The target is arsenate reductase (glutaredoxin).

Target sequence: MAKDWTLYHNPGCSKSRAAMAYLTDEGIDVDVVEYLDAPPTEGDIRNLLGKLGLAVRDIIRDGEDEYDEAGLGDETLSDGALIAAIVKQPILLQRPIIVRGDSAVIGRPTETIDDLR

Starting nanobody, numbered sequentially along the chain: DVQLVESGGGLVQAGGSLRVSCAASGRTFSIVAMGWFRQAPGKEREFVAAILSFNDRAYYADSVKGRFTISRDSAKNTVYLQMNSLKPEDTAVYYCAAGVSNKYNLLPTESFYAYWGQGTQVTVSS

Backbone model:
Amino acid sequence: MAKDWTLYHNPGCSKSRAAMAYLTDEGIDVDVVEYLDAPPTEGDIRNLLGKLGLAVRDIIRDGEDEYDEAGLGDETLSDGALIAAIVKQPILLQRPIIVRGDSAVIGRPTETIDDLR
Amino acid sequence: DVQLVESGGGLVQAGGSLRVSCAASGRTFSIVAMGWFRQAPGKEREFVAAILSFNDRAYYADSVKGRFTISRDSAKNTVYLQMNSLKPEDTAVYYCAAGVSNKYNLLPTESFYAYWGQGTQVTVSS
Repeated sequence: MAKDWTLYHNPGCSKSRAAMAYLTDEGIDVDVVEYLDAPPTEGDIRNLLGKLGLAVRDIIRDGEDEYDEAGLGDETLSDGALIAAIVKQPILLQRPIIVRGDSAVIGRPTETIDDLR
Repeated sequence: DVQLVESGGGLVQAGGSLRVSCAASGRTFSIVAMGWFRQAPGKEREFVAAILSFNDRAYYADSVKGRFTISRDSAKNTVYLQMNSLKPEDTAVYYCAAGVSNKYNLLPTESFYAYWGQGTQVTVSS
């Protein structure tokens, strides 16, 4: 059964847990993707970017050691190289991401989820 | 509701610097981006800069890149615009704006922003 809502979830992240709690409290049936264990594909990331309306650098967490280790501070890197870096090191993905149909939000703050209702 | 109050505008000589600030109050937890627009006499209001709340990434109009810096103090719900190397062409009323929309591709457009301040005058003399 395909659910209308998807949550890209990191249980170790307080904002990601807040998004889960919000969806549960609102009675929303959500498909949970623990993306650290089941990394998104490049196609999944491109699809997310289209739904979010964001550039790839907007969804990269630049505070992770993996960011510096992969040299992502080089502004000349292509979108493709950046997307590949996220696939290789999923911790780089900004979270939580909540998807409904053709739209998505970054749940920061959690109240942005209301935009999908 | 969100209220936005700008401060720090004034008169400055060309080549000088000025910092304007915008304090947000009310339901500020819903803000996803804050930005600055400006309107010179007889012209349309134009985008200057914006900053995203969730990652502090900054965006600038081409006309101000390298001269202006937007920054945010999340503890104070305040956004700043540091304006260096000011030109007479920078003379305008500067408006603070706050967005609560998930349509980030519209970030440099007025339609992204639901809340607006009253504006602060910046005048750059030659």

The structures and binding effects described here are computed rather than measured, and may be mistaken.

## Phe54Leu and Tyr104Asp

The prediction for Phe54Leu with Tyr104Asp is a loss of binding relative to the starting design, which serves as the reference until a variant improves on it. In the reference, binder Phe54 in the CDR2 loop rests against target Leu54, Ile106 and Arg108, while binder Tyr104 in CDR3 also meets target Leu54. The variant has no reliably modelled position on the target. Removing both rings and bringing a carboxylate near a leucine probably suits this largely nonpolar patch poorly.

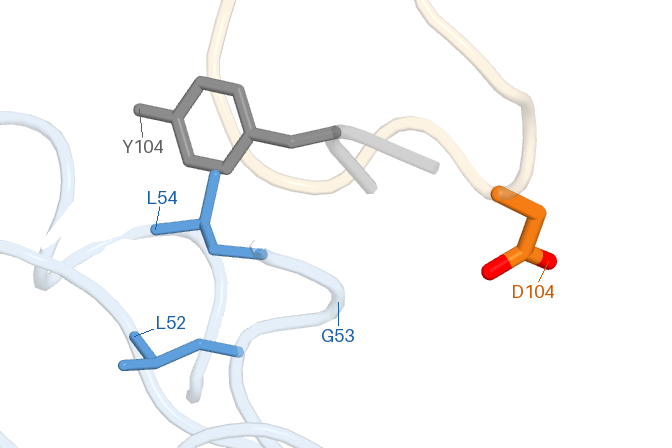
Tyr104Asp overlaid on the reference pose, with the old side chain gray, the new one orange and target Leu52, Gly53 and Leu54 blue. Dashes in these pictures mark polar contacts in a single prediction; only those that persist from model to model count as bonds in the text.

## Ser30Arg and Tyr104His

If Ser30Arg and Tyr104His are made, binding is expected to be poorer. Binder Ser30 in CDR1 only grazes target Pro109, and neither new side chain can be placed with confidence. Histidine, smaller and more polar than tyrosine, may cover target Leu54 less well, though the bulky arginine could equally be responsible.

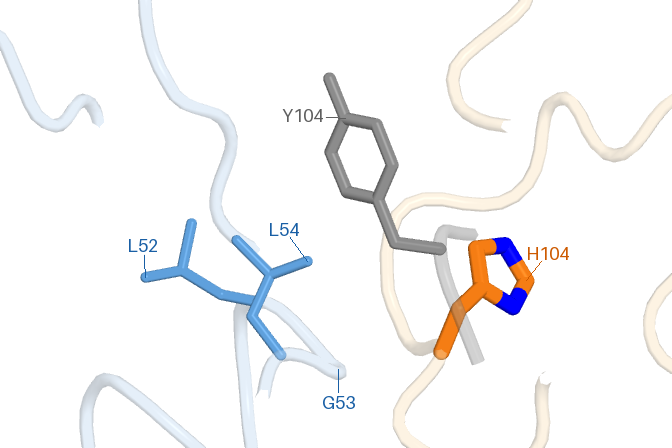
Tyr104His beside target Leu52, Gly53 and Leu54.

## Leu52His and Asn55Asp

Modelled with the target, the Leu52His and Asn55Asp variant appears to be a weaker binder. In the reference CDR2, Leu52 lightly touches target Leu54 and Asp58, and Asn55 hydrogen-bonds to the backbone of that aspartate. The variant's contacts are uncertain, but aspartate lacks asparagine's hydrogen-bond donor and might be repelled by target Asp58.

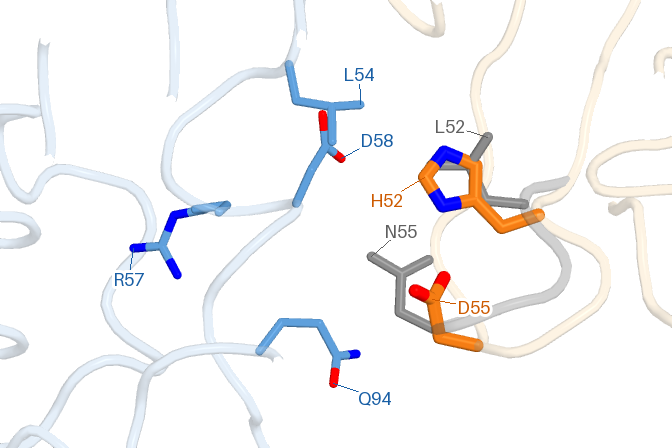
Asn55Asp and Leu52His overlaid on the reference pose near target Leu54, Arg57, Asp58 and Gln94.

## Asn102Arg and Tyr104Thr

After Asn102Arg and Tyr104Thr, the binder is predicted to hold the target more loosely than the reference does. Binder Asn102 in CDR3 lies against target Val105 and Asp115, and its backbone hydrogen-bonds to the latter. Arginine could in principle pair with that aspartate, but no dependable complex emerges. It may be too long for the site, or threonine too short to replace the tyrosine on target Leu54.

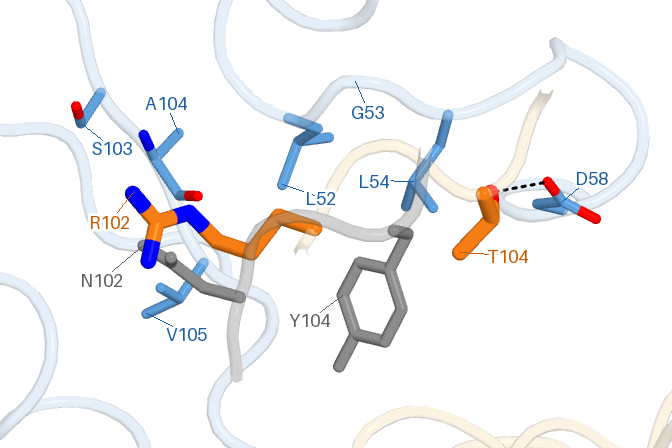
Asn102Arg and Tyr104Thr with target residues including Leu54, Asp58 and Val105.

## Arg57Lys and Asn105Met

The computed effect of Arg57Lys with Asn105Met is a loss of binding. Binder Arg57 in CDR2 lies against the target's own Arg57 and forms a salt bridge with target Asp58. Binder Asn105 in CDR3 shares a backbone-to-backbone hydrogen bond with target Gly53. Lysine keeps the charge and methionine keeps the backbone groups, so these contacts do not readily explain the loss, and the variant's placement is too uncertain to help.

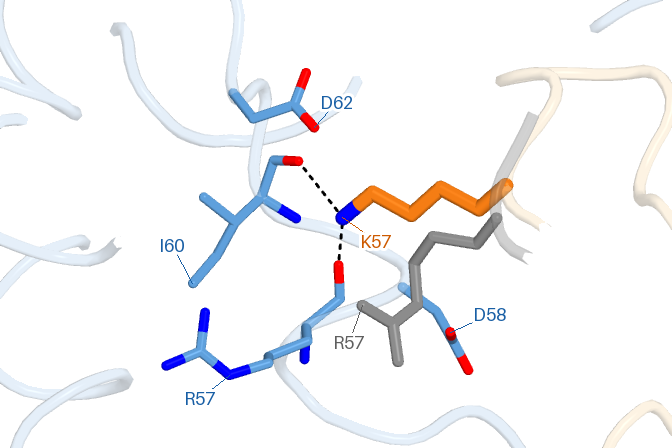
Binder Arg57Lys near target Arg57, Asp58, Ile60 and Asp62.

## Arg57Pro and Asn105Tyr

With Arg57Pro and Asn105Tyr in place, binding is expected to be poorer. The model settles on no convincing arrangement. Proline cannot keep the salt bridge to target Asp58 and may distort CDR2, while a large ring at binder position 105 could disturb the backbone bond to target Gly53.

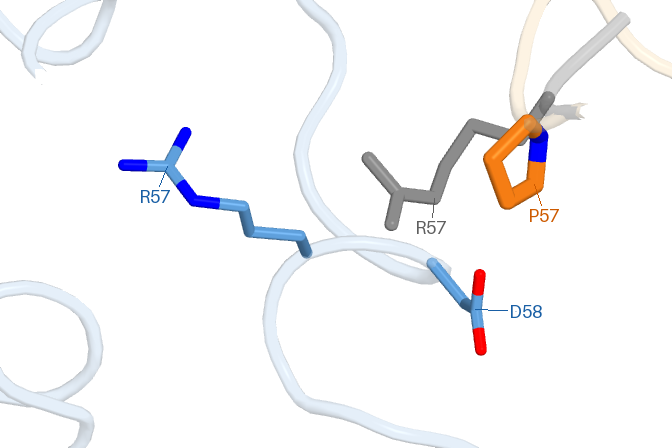
Binder Arg57Pro overlaid on the reference pose beside target Arg57 and Asp58.

## Phe54Tyr and Tyr104Phe

The Phe54Tyr and Tyr104Phe variant, as modelled, seems to bind more weakly. Both positions stay aromatic, yet neither ring can be located reliably on the target. The added hydroxyl may fit badly among target Leu54, Ile106 and Arg108, or the hydroxyl removed from binder Tyr104 may matter. Aromatic character alone appears insufficient at one or both sites.

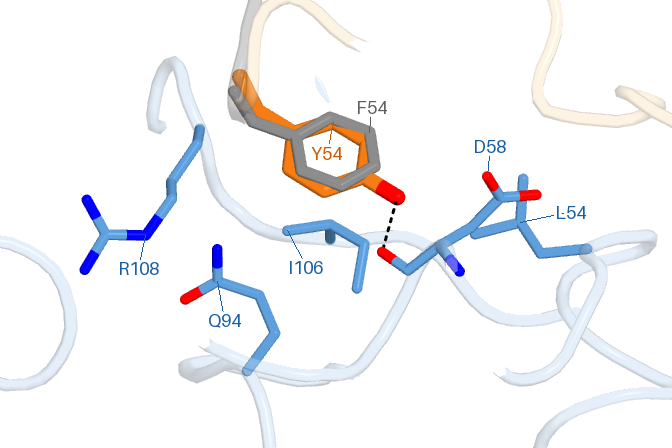
Phe54Tyr among target Leu54, Asp58, Gln94, Ile106 and Arg108.

## Leu52Pro and Tyr104Ser

After Leu52Pro and Tyr104Ser, the predicted hold on the target is looser than that of the reference, with no clear bound geometry. Serine offers little surface to replace the ring against target Leu54. Binder Leu52 has only marginal contacts to lose, but proline there could reshape the start of CDR2.

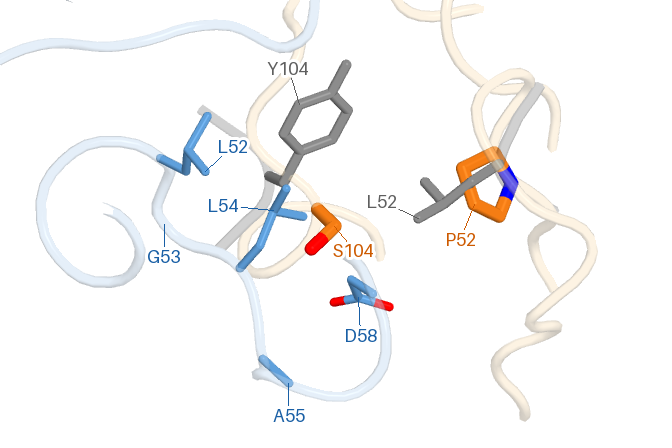
Binder Tyr104Ser and Leu52Pro overlaid on the reference pose near target Leu52, Gly53, Leu54 and Asp58.

## Ser30Met and Asn55Arg

For Ser30Met with Asn55Arg, the prediction is a loss of binding. Binder Ser30 hardly engages the target, so the likelier cost is the hydrogen bond from binder Asn55 to the backbone of target Asp58. A long arginine may be unable to reproduce the short amide's geometry, although there is no trustworthy model of the variant to confirm this.

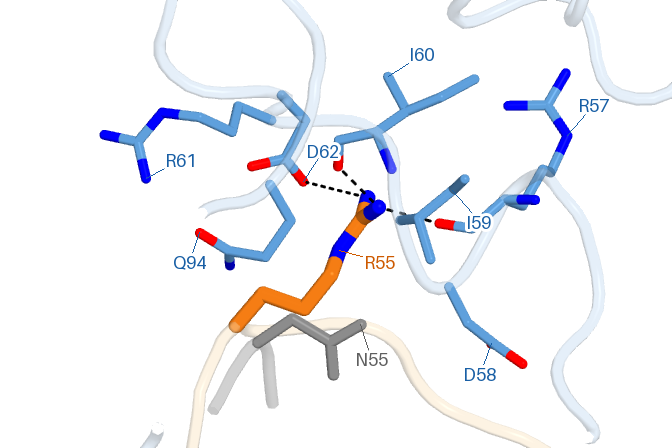
Asn55Arg near target residues Arg57 to Asp62 and Gln94.

## Val100Thr and Asn102Tyr

If Val100Thr and Asn102Tyr are introduced, poorer binding is predicted. Binder Val100 in CDR3 only brushes target Asp115, and threonine is similar in size. Tyrosine is much larger than the asparagine it replaces and may crowd target Val105 and Asp115, but the new contacts are unresolved. The starting design is still the reference.

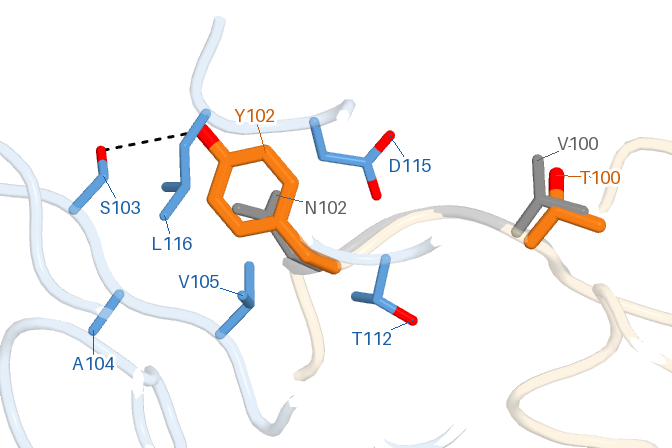
Asn102Tyr and Val100Thr with target residues including Val105, Thr112 and Asp115.

## Tyr59Arg and Val100Thr

Modelled in complex, the Tyr59Arg and Val100Thr variant appears to be a stronger binder. Binder Tyr59 in CDR2 hydrogen-bonds to target Asp58, and arginine replaces this with a salt bridge, adding a positive partner alongside binder Arg57. Thr100, like the valine before it, scarcely reaches target Asp115. Charge pairing is the more plausible source of the gain, though neither mutation is tested alone. Both are carried into the new reference.

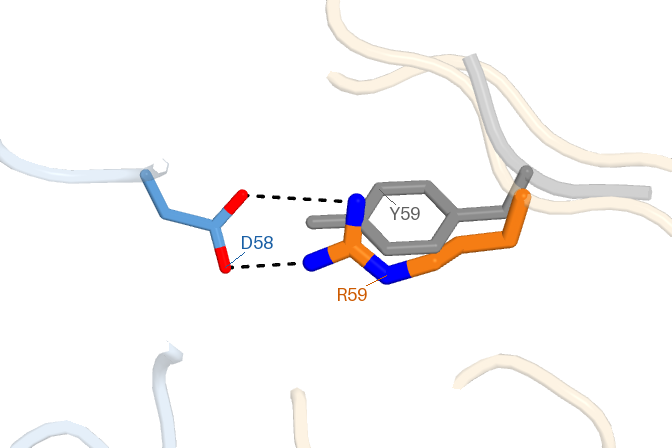
Tyr59Arg beside target Asp58.

## Asn102Phe and Tyr104Asn

After Asn102Phe and Tyr104Asn, the binder is predicted to hold on far more loosely than the new reference does. In that reference, Asn102 still lies against target Val105 and Asp115, though without its backbone hydrogen bond, and Tyr104 covers target Leu54. The variant cannot be placed reliably. It probably mismatches both sites, putting a bulky nonpolar ring beside an aspartate and a small amide beside a leucine.

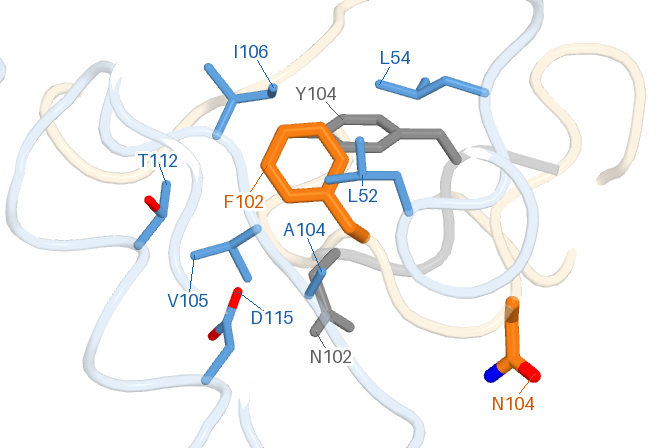
Asn102Phe and Tyr104Asn with target residues including Leu54, Val105, Ile106 and Asp115.

## Arg57Ser and Tyr104Phe

The computed result for Arg57Ser with Tyr104Phe is a large loss of binding, with no well-defined complex. Serine has neither the charge nor the reach to maintain the salt bridge to target Asp58. Phenylalanine could in principle still cover target Leu54. Its appearance in another losing variant hints that the tyrosine hydroxyl is useful, but the accompanying mutation could explain each loss.

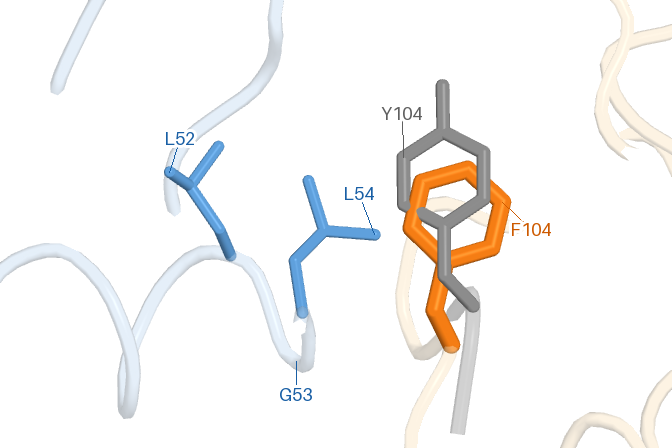
Tyr104Phe beside target Leu52, Gly53 and Leu54.

## Ile31Arg and Ser53Arg

If Ile31Arg and Ser53Arg are made, binding is expected to be much poorer. Binder Ile31 in CDR1 skims target Pro109, and binder Ser53 in CDR2 just reaches target Arg108. Where the new arginines would sit is unclear. They may crowd the edge of the interface, and the one at position 53 may be repelled by target Arg108.

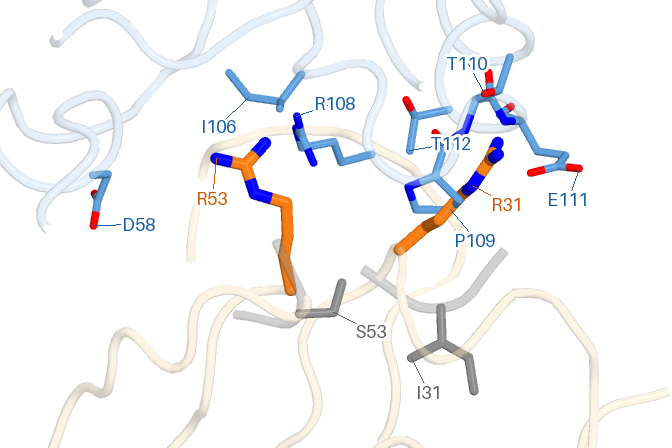
Ile31Arg and Ser53Arg overlaid on the reference pose, with target residues including Arg108, Pro109 and Glu111.

## Leu52Ile and Asn102Ser

The Leu52Ile and Asn102Ser variant, modelled with the target, appears to be a much stronger binder. Binder Ile52 keeps the same faint contact with target Leu54 and Asp58. Binder Ser102 stays against target Val105 and hydrogen-bonds to target Asp115 through both its backbone and its side chain. Elsewhere, binder Phe54 gains contact with target Gln94.

A small hydroxyl side chain plausibly lets CDR3 sit close to the aspartate, which would fit the losses in variants with arginine, tyrosine or phenylalanine here. The isoleucine may also contribute by adjusting CDR2, so the credit cannot be divided. Both mutations join the reference.

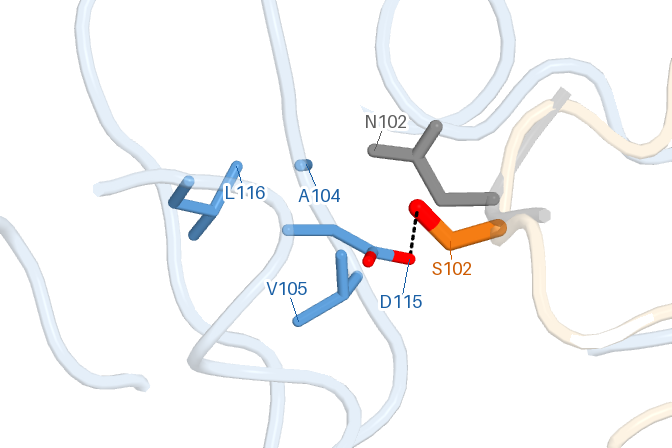
Asn102Ser beside target Ala104, Val105, Asp115 and Leu116.

## Phe29Ser and Leu107Ile

After Phe29Ser and Leu107Ile, the binder is predicted to hold the target more tightly than the reference does. Binder Phe29 in CDR1 lies against target Glu111, whereas serine merely grazes target Pro109. Position 107 in CDR3 makes no persistent target contact as either residue.

These local contacts do not explain the gain, but others shift. Binder Ser102 now meets target Thr112, and binder Tyr104 adds contact with target Leu52 and a hydrogen bond to the backbone of target Ile106. Binder Phe54 gives up its contact with target Leu54. One or both mutations may let the loops settle in a way that benefits CDR3, and both are kept.

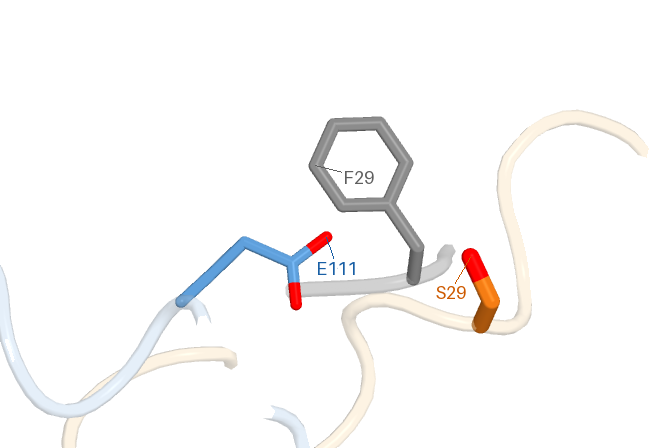
Phe29Ser near target Glu111.

## The resulting design

The best design carries Phe29Ser, Leu52Ile, Tyr59Arg, Val100Thr, Asn102Ser and Leu107Ile. It is predicted to bind far better than the starting nanobody, and its interface is modelled with confidence.

Final sequence: DVQLVESGGGLVQAGGSLRVSCAASGRTSSIVAMGWFRQAPGKEREFVAAIISFNDRARYADSVKGRFTISRDSAKNTVYLQMNSLKPEDTAVYYCAAGTSSKYNLIPTESFYAYWGQGTQVTVSS

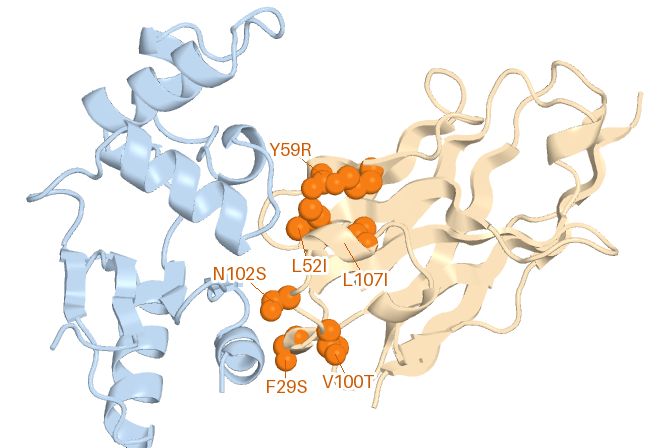
The whole final complex, with the target pale blue, the binder pale orange and the side chains that differ from the start shown as orange spheres.

The predictions favor a binder that engages target Asp58 through CDR2 and target Asp115 through CDR3, each with its own chemistry. Asp58 is best served by arginines at binder positions 57 and 59, with Asn55 bonding to its backbone. Asp115 is best served by a small hydrogen-bonding residue at binder position 102, where serine also fits against target Val105 and Thr112. Aromatic rings supply much of the remaining contact: binder Phe54 against target Gln94, Ile106 and Arg108, and binder Tyr104 against target Leu52, Leu54 and Ile106, with a hydrogen bond to the Ile106 backbone.

On the binder, the predictions disfavor bulky residues at position 102, arginines at the peripheral positions 30, 31 and 53, prolines at 52 and 57, and the replacements tried for Phe54, Asn55, Arg57, Tyr104 and Asn105, even conservative ones. Because every variant pairs two mutations, each of these preferences is an inference about the individual position.